Designing a minibinder against a head decoration protein from Anaerocolumna

The site on this head decoration protein, from an unclassified Anaerocolumna, poses a mixed chemical problem. Isoleucine and phenylalanine side chains lie among lysines, an arginine and other polar groups, spread over strands, loops and a short helix. A binder has to cover the nonpolar patches while leaving partners for the charges and hydrogen-bonding groups beside them. All structures and effects described here come from computational prediction, and real binding may differ.

The target sequence, possibly one domain of the protein, is: MAEVLFHKESEFTPDSLIVSTKIGLITKGAKLAPKQGILKRGSLIGKAADSLYYLTGTKVSDVPTGVTGVLTDDTDTGEATATDPVVTTQYITGDFNRDALYVHETVNLEDYEDELRKLGIFMQNTIN

The starting binder, with 71 residues and three helices, is: SNYRVLSEREVEELMREYRRNGITLEDVILGFENNLELLEEEPEEFPPRIYRNQLAQMEAFRRFRRRVRGQ

Computed backbone of the complex, before any changes:
């Protein structure tokens, strides 16, 4: 099946993030905090009190970061010495493959499902 | 494109798929409402046509809701 979606552009694999574009995809900018390493396409991200974006579940001043959207592209935020935020984009609505979504290792993806639905972000099973 | 409005048949087909995953018609309508609110708060972040599309899509799902309740 073609990896090109109805609007364009990211390459997909068979385990691709986007299940369907029937309700559409909307993107919004996101400024990622440095020092988070390489965040994968499909990472849930959210805005912390410092107005920067983190992988969902990351503690910022002891508060786990919530969710605002789904990271559109693999993004290298750098390692411990990185100082500059990285501008990227997030999907704020859409239908996504549950198996291609990621959160911080200290939290569970399933705990965010109700919050995601309120945002218009729907986790789907792609098999059967 | 992802900016077209689904027909009533397409809405019905999508909702059958969504219900298998526990997604209700109300969930979808609330998702559009959330998007519209965000677009109104940050209009410079989005092309103007997205607001019109989201409103029209929400209306399509609301029409479907009325028909299934009125039948």
């Amino acid at each position: 099946m073609a990896e090109v979606l109805f609007h364009k552009e990211s390459e997909f694999t068979p385990d691709s993030l986007i299940v369907s574009t029937k309700i559409g995809l909307i993107t919004k900018g996101a400024k990622l905090a440095p020092k988070q390493g390489i965040l994968k396409r499909g990472s849930l991200i959210g805005k912390a009190a410092d107005s920067l974006y983190y992988l969902t579940g990351t503690k910022v001043s002891d508060v786990p970061t919530g969710v605002t959207g789904v990271l559109t592209d693999d993004t290298d935020t750098g390692e411990a010495t990185a100082t500059d935020p990285v501008v990227t984009t997030q999907y704020i609505t859409g239908d996504f493959n549950r198996d291609a979504l990621y959160v911080h290792e200290t939290v569970n993806l399933e705990d965010y499902e109700d919050e995601l639905r309120k945002l218009g972000i729907f986790m789907q099973n792609t098999i059967n | 494109s992802n900016y077209r409005v689904l027909s009533e048949r397409e809405v019905e087909e999508l909702m059958r798929e969504y219900r298998r995953n526990g997604i209700t018609l109300e969930d979808v309508i609330l998702g559009f409402e959330n998007n519209l609110e965000l677009l109104e708060e940050e209009p410079e972040e989005f092309p103007p046509r997205i607001y019109r599309n989201q409103l029209a899509q929400m209306e399509a799902f609301r029409r479907f809701r009325r028909r299934v309740r009125g039948q």

Initially, the binder's first helix lies against target Lys22, Phe122 and Gln124, its second offers Asp27 to target Arg117, and its third, with the preceding loop, covers target Ile26. Every mutation is in the binder, and each mutant is made from and compared with the running best, at first the starting design.

The first mutant combines Tyr3 to Phe with Glu45 to Lys. Both are loop residues: Tyr3 has no stable contact, and Glu45 grazes target Lys28 and Gly29. The predicted effect is negative. Phe3 rests on target Gly24, while Lys45 makes no lasting contact, perhaps because target Lys28 repels its positive charge.

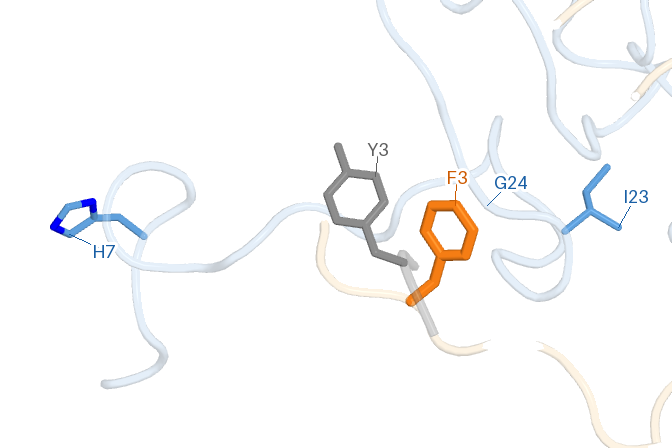
Tyr3 to Phe near target His7, Ile23 and Gly24, with the old side chain in gray, the new in orange and target residues in blue. Dashes in these pictures mark polar contacts in a single prediction; only those that persist from model to model count as bonds in the text.

Near the N terminus, Asn2 to Ser is paired with Tyr3 to Leu; of the old residues, only Asn2 lies against the target, at Gly24. The pair is predicted to be neutral and is not kept. Leu3 meets target Phe6 and Ser2 brushes it, so one peripheral contact seems to replace another.

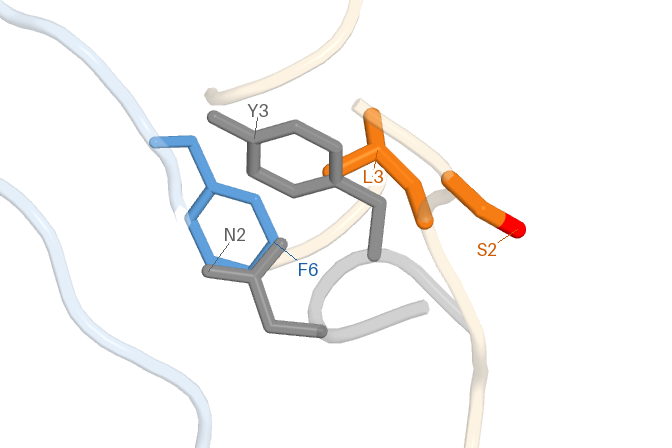
Asn2 to Ser and Tyr3 to Leu beside target Phe6, with the old binder laid onto the new pose.

The next mutant carries Glu17 to Gln, Gly31 to Ala and Ala60 to Arg, one in each helix. Glu17 forms a salt bridge with target Lys22, Gly31 skims target Lys118 and Gly120, and Ala60 has no steady partner. This combination is expected to enhance affinity and becomes the running best. Gln17 hydrogen-bonds to target Gln124, Ala31 lightly touches target residues 117 to 120 and Phe122, and Arg60 stays free. Binder Phe61 also settles on target Ile23. Alanine may steady the helix and fill a shallow space, although the credit cannot be divided.

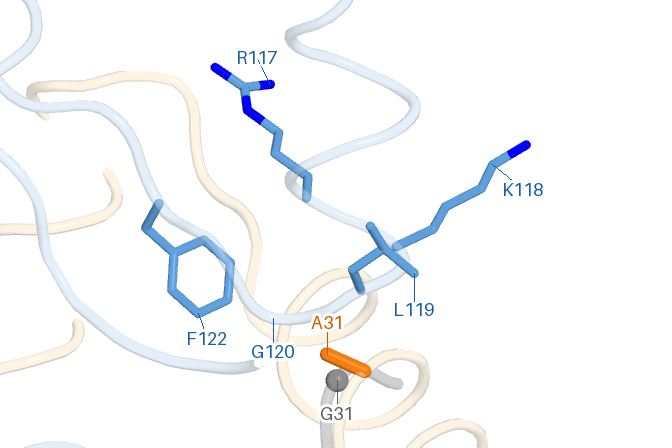
Gly31 to Ala beside target Arg117, Lys118, Leu119, Gly120 and Phe122.

Asn35 to Pro and Ile50 to Met follow. Asn35, in the second helix, just reaches target Ile92, Thr93 and Leu119, while Ile50, in the third, covers target Ile26. The mutant is predicted to bind far worse, and no reliable complex emerges. Proline lacks the backbone NH that a helix needs, which makes it the likelier cause.

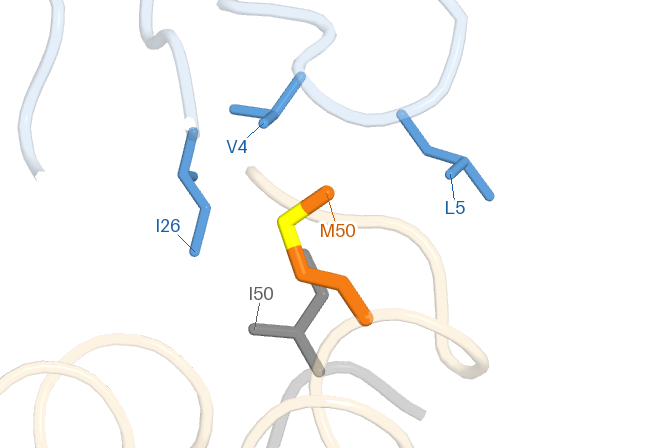
Ile50 to Met with target Val4, Leu5 and Ile26.

Another mutant joins Leu6 to Trp, Asn21 to Pro and Asn35 to Thr. Leu6 lies against target Lys22; Asn21, ending the first helix, makes a backbone hydrogen bond with target Arg117 and contacts Gln124; Asn35 is as before. The predicted effect is strongly negative. Trp6 stays on target Lys22 and Thr35 meets target Thr93, but Pro21 only grazes its former partners, and binder Phe61 leaves target Ile23. The lost backbone bond plausibly contributes.

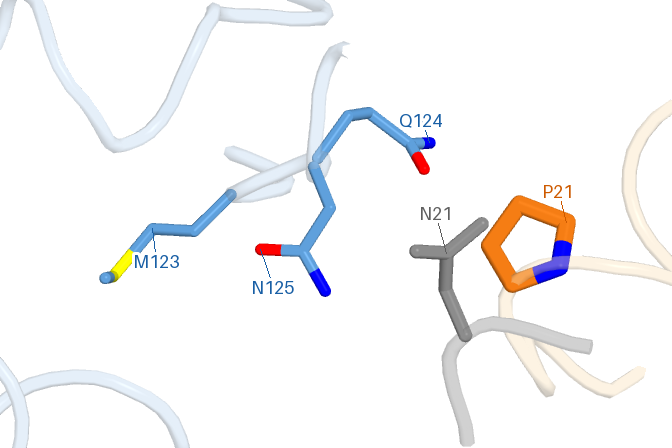
Asn21 to Pro near target Met123, Gln124 and Asn125.

Tyr3 to Gln, Ala31 to Pro and Phe61 to His are then combined. In the running best, Tyr3 hydrogen-bonds to the backbone of target Leu25, Ala31 sits close to target Gly120 and its neighbors, and Phe61 covers target Ile23. These mutations are expected to reduce affinity sharply, and the binder cannot be placed with confidence. A mid-helix proline or a more polar ring against isoleucine could be responsible.

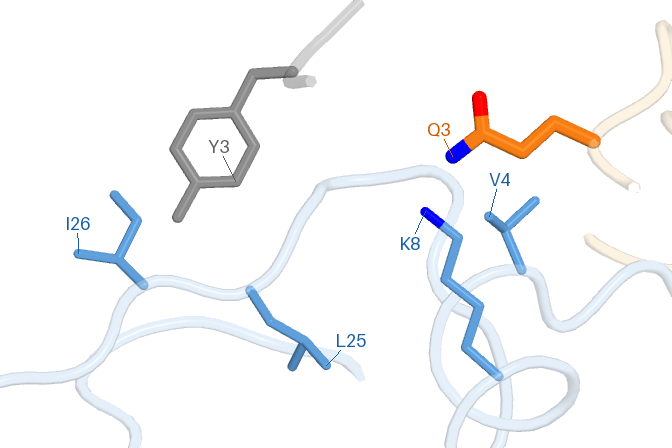
Tyr3 to Gln, laid onto the earlier pose, with target Val4, Lys8, Leu25 and Ile26.

Leu6 to Met and Glu42 to Asp alter loop residues that respectively rest on target Lys22 and form a salt bridge with target Lys28. Together they are predicted to be deleterious. Met6 keeps its contact, but Asp42 scarcely reaches the lysine, presumably because it is one methylene shorter. Binder Glu45 engages target Lys28 and Gly29, while binder Asn21 and Phe61 lose their packing.

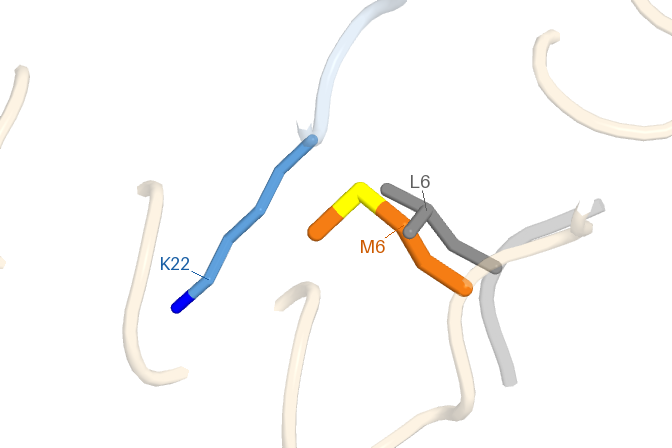
Leu6 to Met beside target Lys22.

Tyr3 to Ser, Glu42 to Lys and Phe46 to Lys replace, in order, the partner of the target's Leu25 backbone, the acid paired with target Lys28, and a ring lying across target Ile26, Lys28 and Ile92. The mutant is predicted to bind much worse. None of the new residues holds a steady contact. Added positive charge near target Lys28 and the loss of nonpolar cover probably both matter.

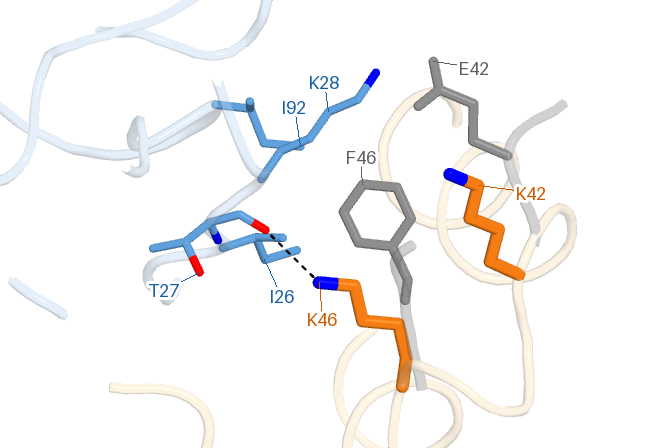
Phe46 to Lys and Glu42 to Lys with target Ile26, Thr27, Lys28 and Ile92.

Leu6 to Met is next combined with Ala31 to Val and Asn35 to Leu. Leu6 contacts target Lys22, while Ala31 and Asn35 lightly touch the surface around target Leu119. The set is expected to reduce affinity. Met6 remains on target Lys22, Val31 presses on target Leu119 and Gly120, and Leu35 reaches target Ile26, but binder Asn21 no longer packs against target Gln124. The branched valine may be too bulky for this approach.

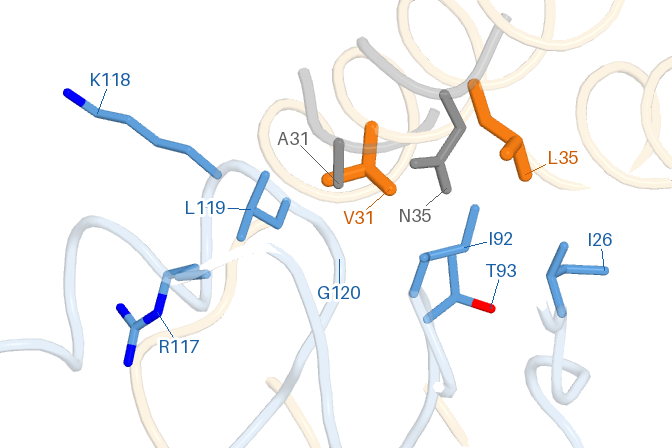
Ala31 to Val and Asn35 to Leu with target Ile26, Ile92, Thr93 and residues 117 to 120.

In the third helix, Asn53 to His and Met58 to Lys change residues with no stable target contact. The predicted effect is positive, and both mutations enter the running best. His53 only brushes target Ile23 and Lys58 has no steady partner, so the contacts do little to explain the gain.

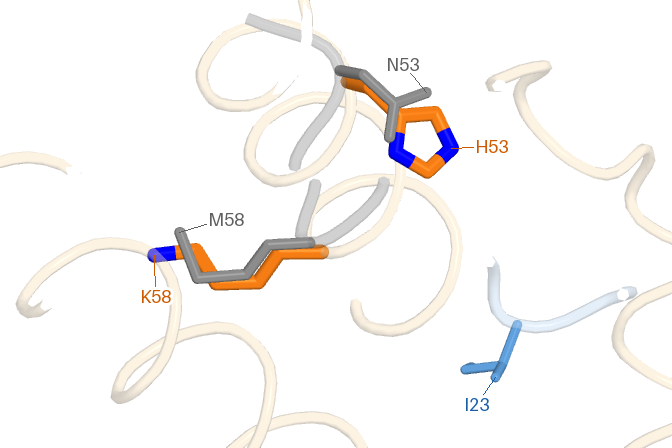
Asn53 to His and Met58 to Lys, shown with target Ile23.

Ala31 to Gln is paired with Gln57 to Val. Ala31 still skims the target around Gly120, and Gln57, in the third helix, grazes target Lys22 and Ile23. The pair is predicted to be highly deleterious. Val57 loses contact, while Gln31 hydrogen-bonds to target Thr93 and the Gly120 backbone and lies against Phe122. However, binder Asn21 and Gly22 lose their backbone bonds with target Arg117, suggesting that the longer side chain pushes the binder out of position.

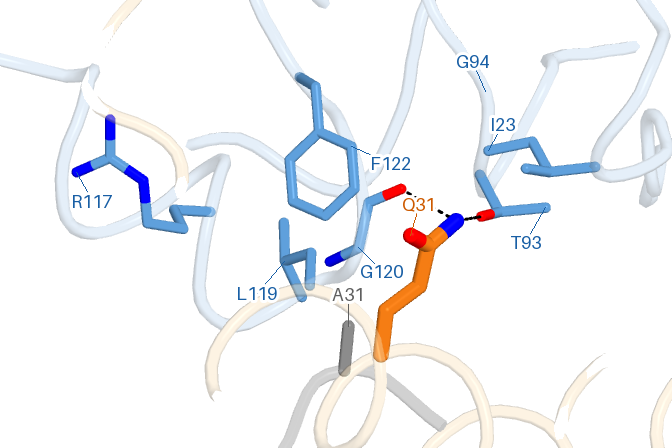
Ala31 to Gln among target Thr93, Arg117, Leu119, Gly120 and Phe122.

Tyr3 to Ile and Phe61 to Leu replace aromatic residues that respectively hydrogen-bond to the target's Leu25 backbone and cover target Ile23. Affinity is expected to fall greatly, with no dependable binding arrangement. Since leucine at position 3 was tolerated in an earlier background, suspicion falls on Phe61, whose ring may support both the interface and the binder's fold.

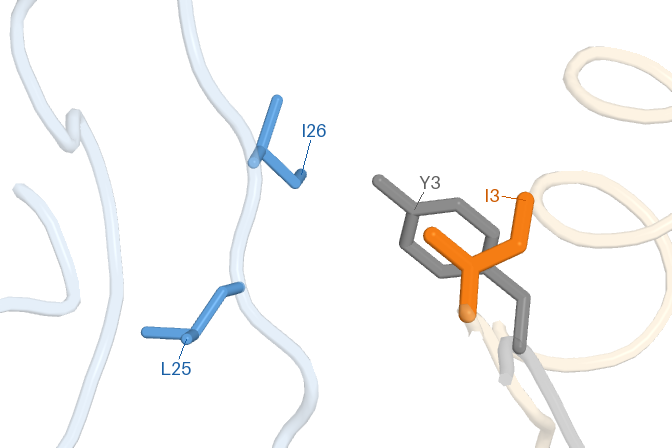
Tyr3 to Ile, laid onto the earlier pose, beside target Leu25 and Ile26.

In the first helix, Tyr18 to Ile is combined with Asn21 to His. Tyr18 hydrogen-bonds to target Asp95 and lies against Phe122 and Gln124; Asn21 links to target Arg117, Gln124 and the Asn125 backbone. The predicted effect is severely negative, and the complex is left undefined. Isoleucine offers neither a ring nor a hydroxyl, and histidine may not reproduce the amide's geometry.

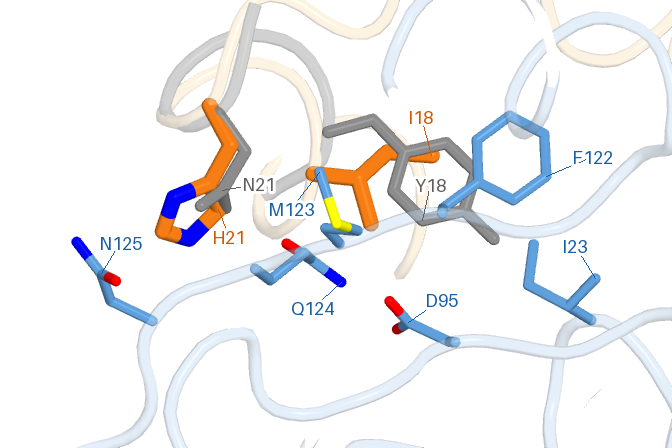
Tyr18 to Ile and Asn21 to His with target Asp95, Phe122, Gln124 and Asn125.

Gln17 to Glu and His53 to Asn restore starting residues, alongside Leu30 to Glu in the second helix. Gln17 hydrogen-bonds to target Gln124, while His53 and Leu30 brush target Ile23 and Lys118, respectively. This mutant is predicted to bind worse. Glu17 regains its salt bridge with target Lys22, Glu30 forms none with target Lys118, and Asn53 loses contact. An exposed salt bridge may be worth less than the bond it replaces, though the other mutations could also explain the decline.

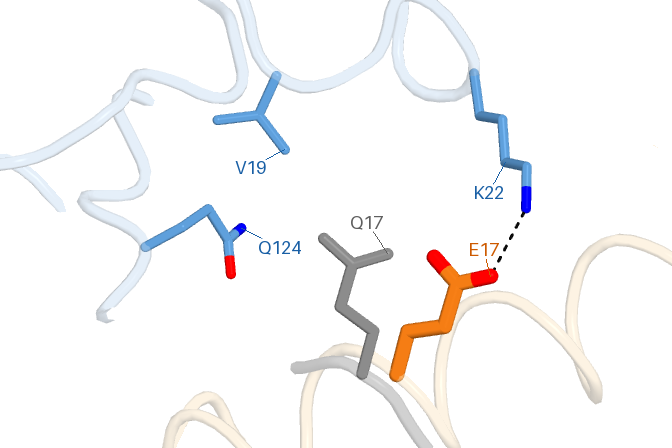
Gln17 to Glu with target Val19, Lys22 and Gln124.

Asn35 to Leu is then paired with Ile50 to Leu. Asn35 now grazes target Ile26, Ile92, Thr93 and Leu119, and Ile50 rests on target Ile26. The pair is predicted to be beneficial and is carried forward. Leu35 packs against target Ile26 and Thr93, Leu50 keeps its predecessor's contact, and binder Leu14 meets target Ile23, although binder Tyr3 loses its hydrogen bond. Fuller nonpolar cover is a likely reason, suggesting that the earlier Leu35 mutant suffered from its accompanying mutations.

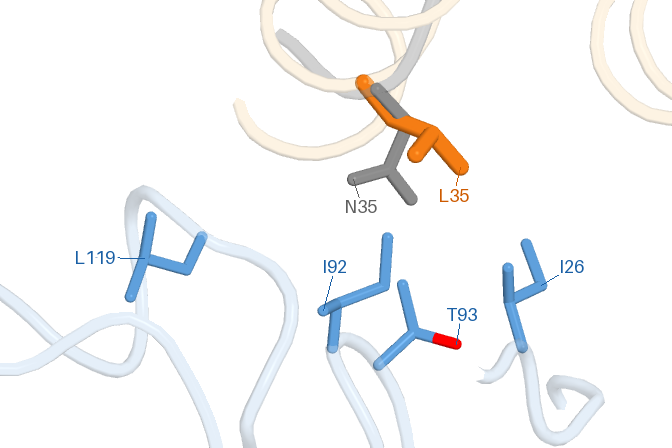
Asn35 to Leu with target Ile26, Ile92, Thr93 and Leu119.

Gly22 to Glu, Ala31 to Glu and Glu42 to Asn act on a loop glycine whose backbone bonds to target Arg117, the alanine near target Gly120, and the acid paired with target Lys28. They are expected to reduce affinity drastically, and no credible complex is obtained. The turn may need glycine's flexibility, position 31 may lack room for glutamate, and asparagine cannot form a salt bridge.

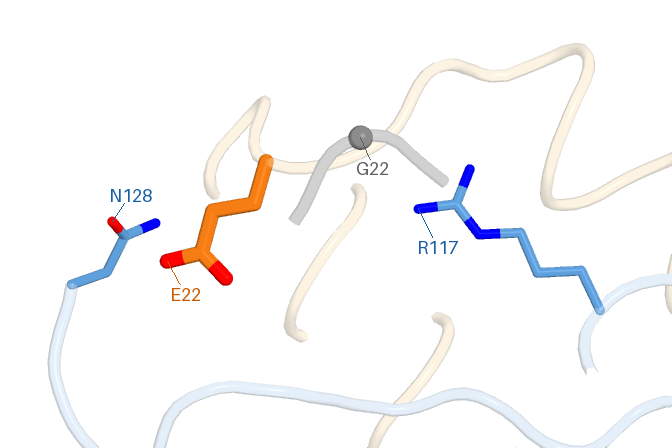
Gly22 to Glu, laid onto the earlier pose, near target Arg117 and Asn128.

The best design overall therefore carries Glu17 to Gln, Gly31 to Ala, Asn35 to Leu, Ile50 to Leu, Asn53 to His, Met58 to Lys and Ala60 to Arg. It is predicted to bind far better than the start, with a confidently modelled interface.

Its sequence is: SNYRVLSEREVEELMRQYRRNGITLEDVILAFENLLELLEEEPEEFPPRLYRHQLAQKERFRRFRRRVRGQ

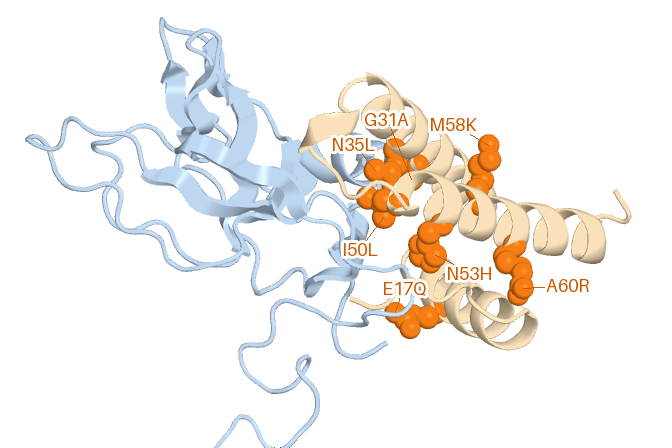
The final complex, with the target in pale blue, the binder in pale orange and side chains that differ from the start as orange spheres.

Because every mutant changes several residues, individual preferences remain inferences. The predictions favor nonpolar cover of the target's isoleucines: binder Leu35, Phe46 and Leu50 on Ile26, and binder Leu14, Phe32 and Phe61 on Ile23. At the polar edge, they favor binder Tyr18 against target Asp95 and Phe122, and amides at binder positions 17 and 21 beside target Gln124. Target Arg117 is held by binder Asp27 and the backbone of Asn21 and Gly22, while target Lys22 and Lys28 pair with binder Glu13 and Glu42.

The predictions also favor a small alanine at binder position 31, since every mutant with a larger residue there fares worse, even when it adds contacts. They disfavor prolines in the contacting helices, lysines facing target Lys28, a shorter or uncharged residue at binder position 42, and loss of the rings at binder positions 18, 46 and 61.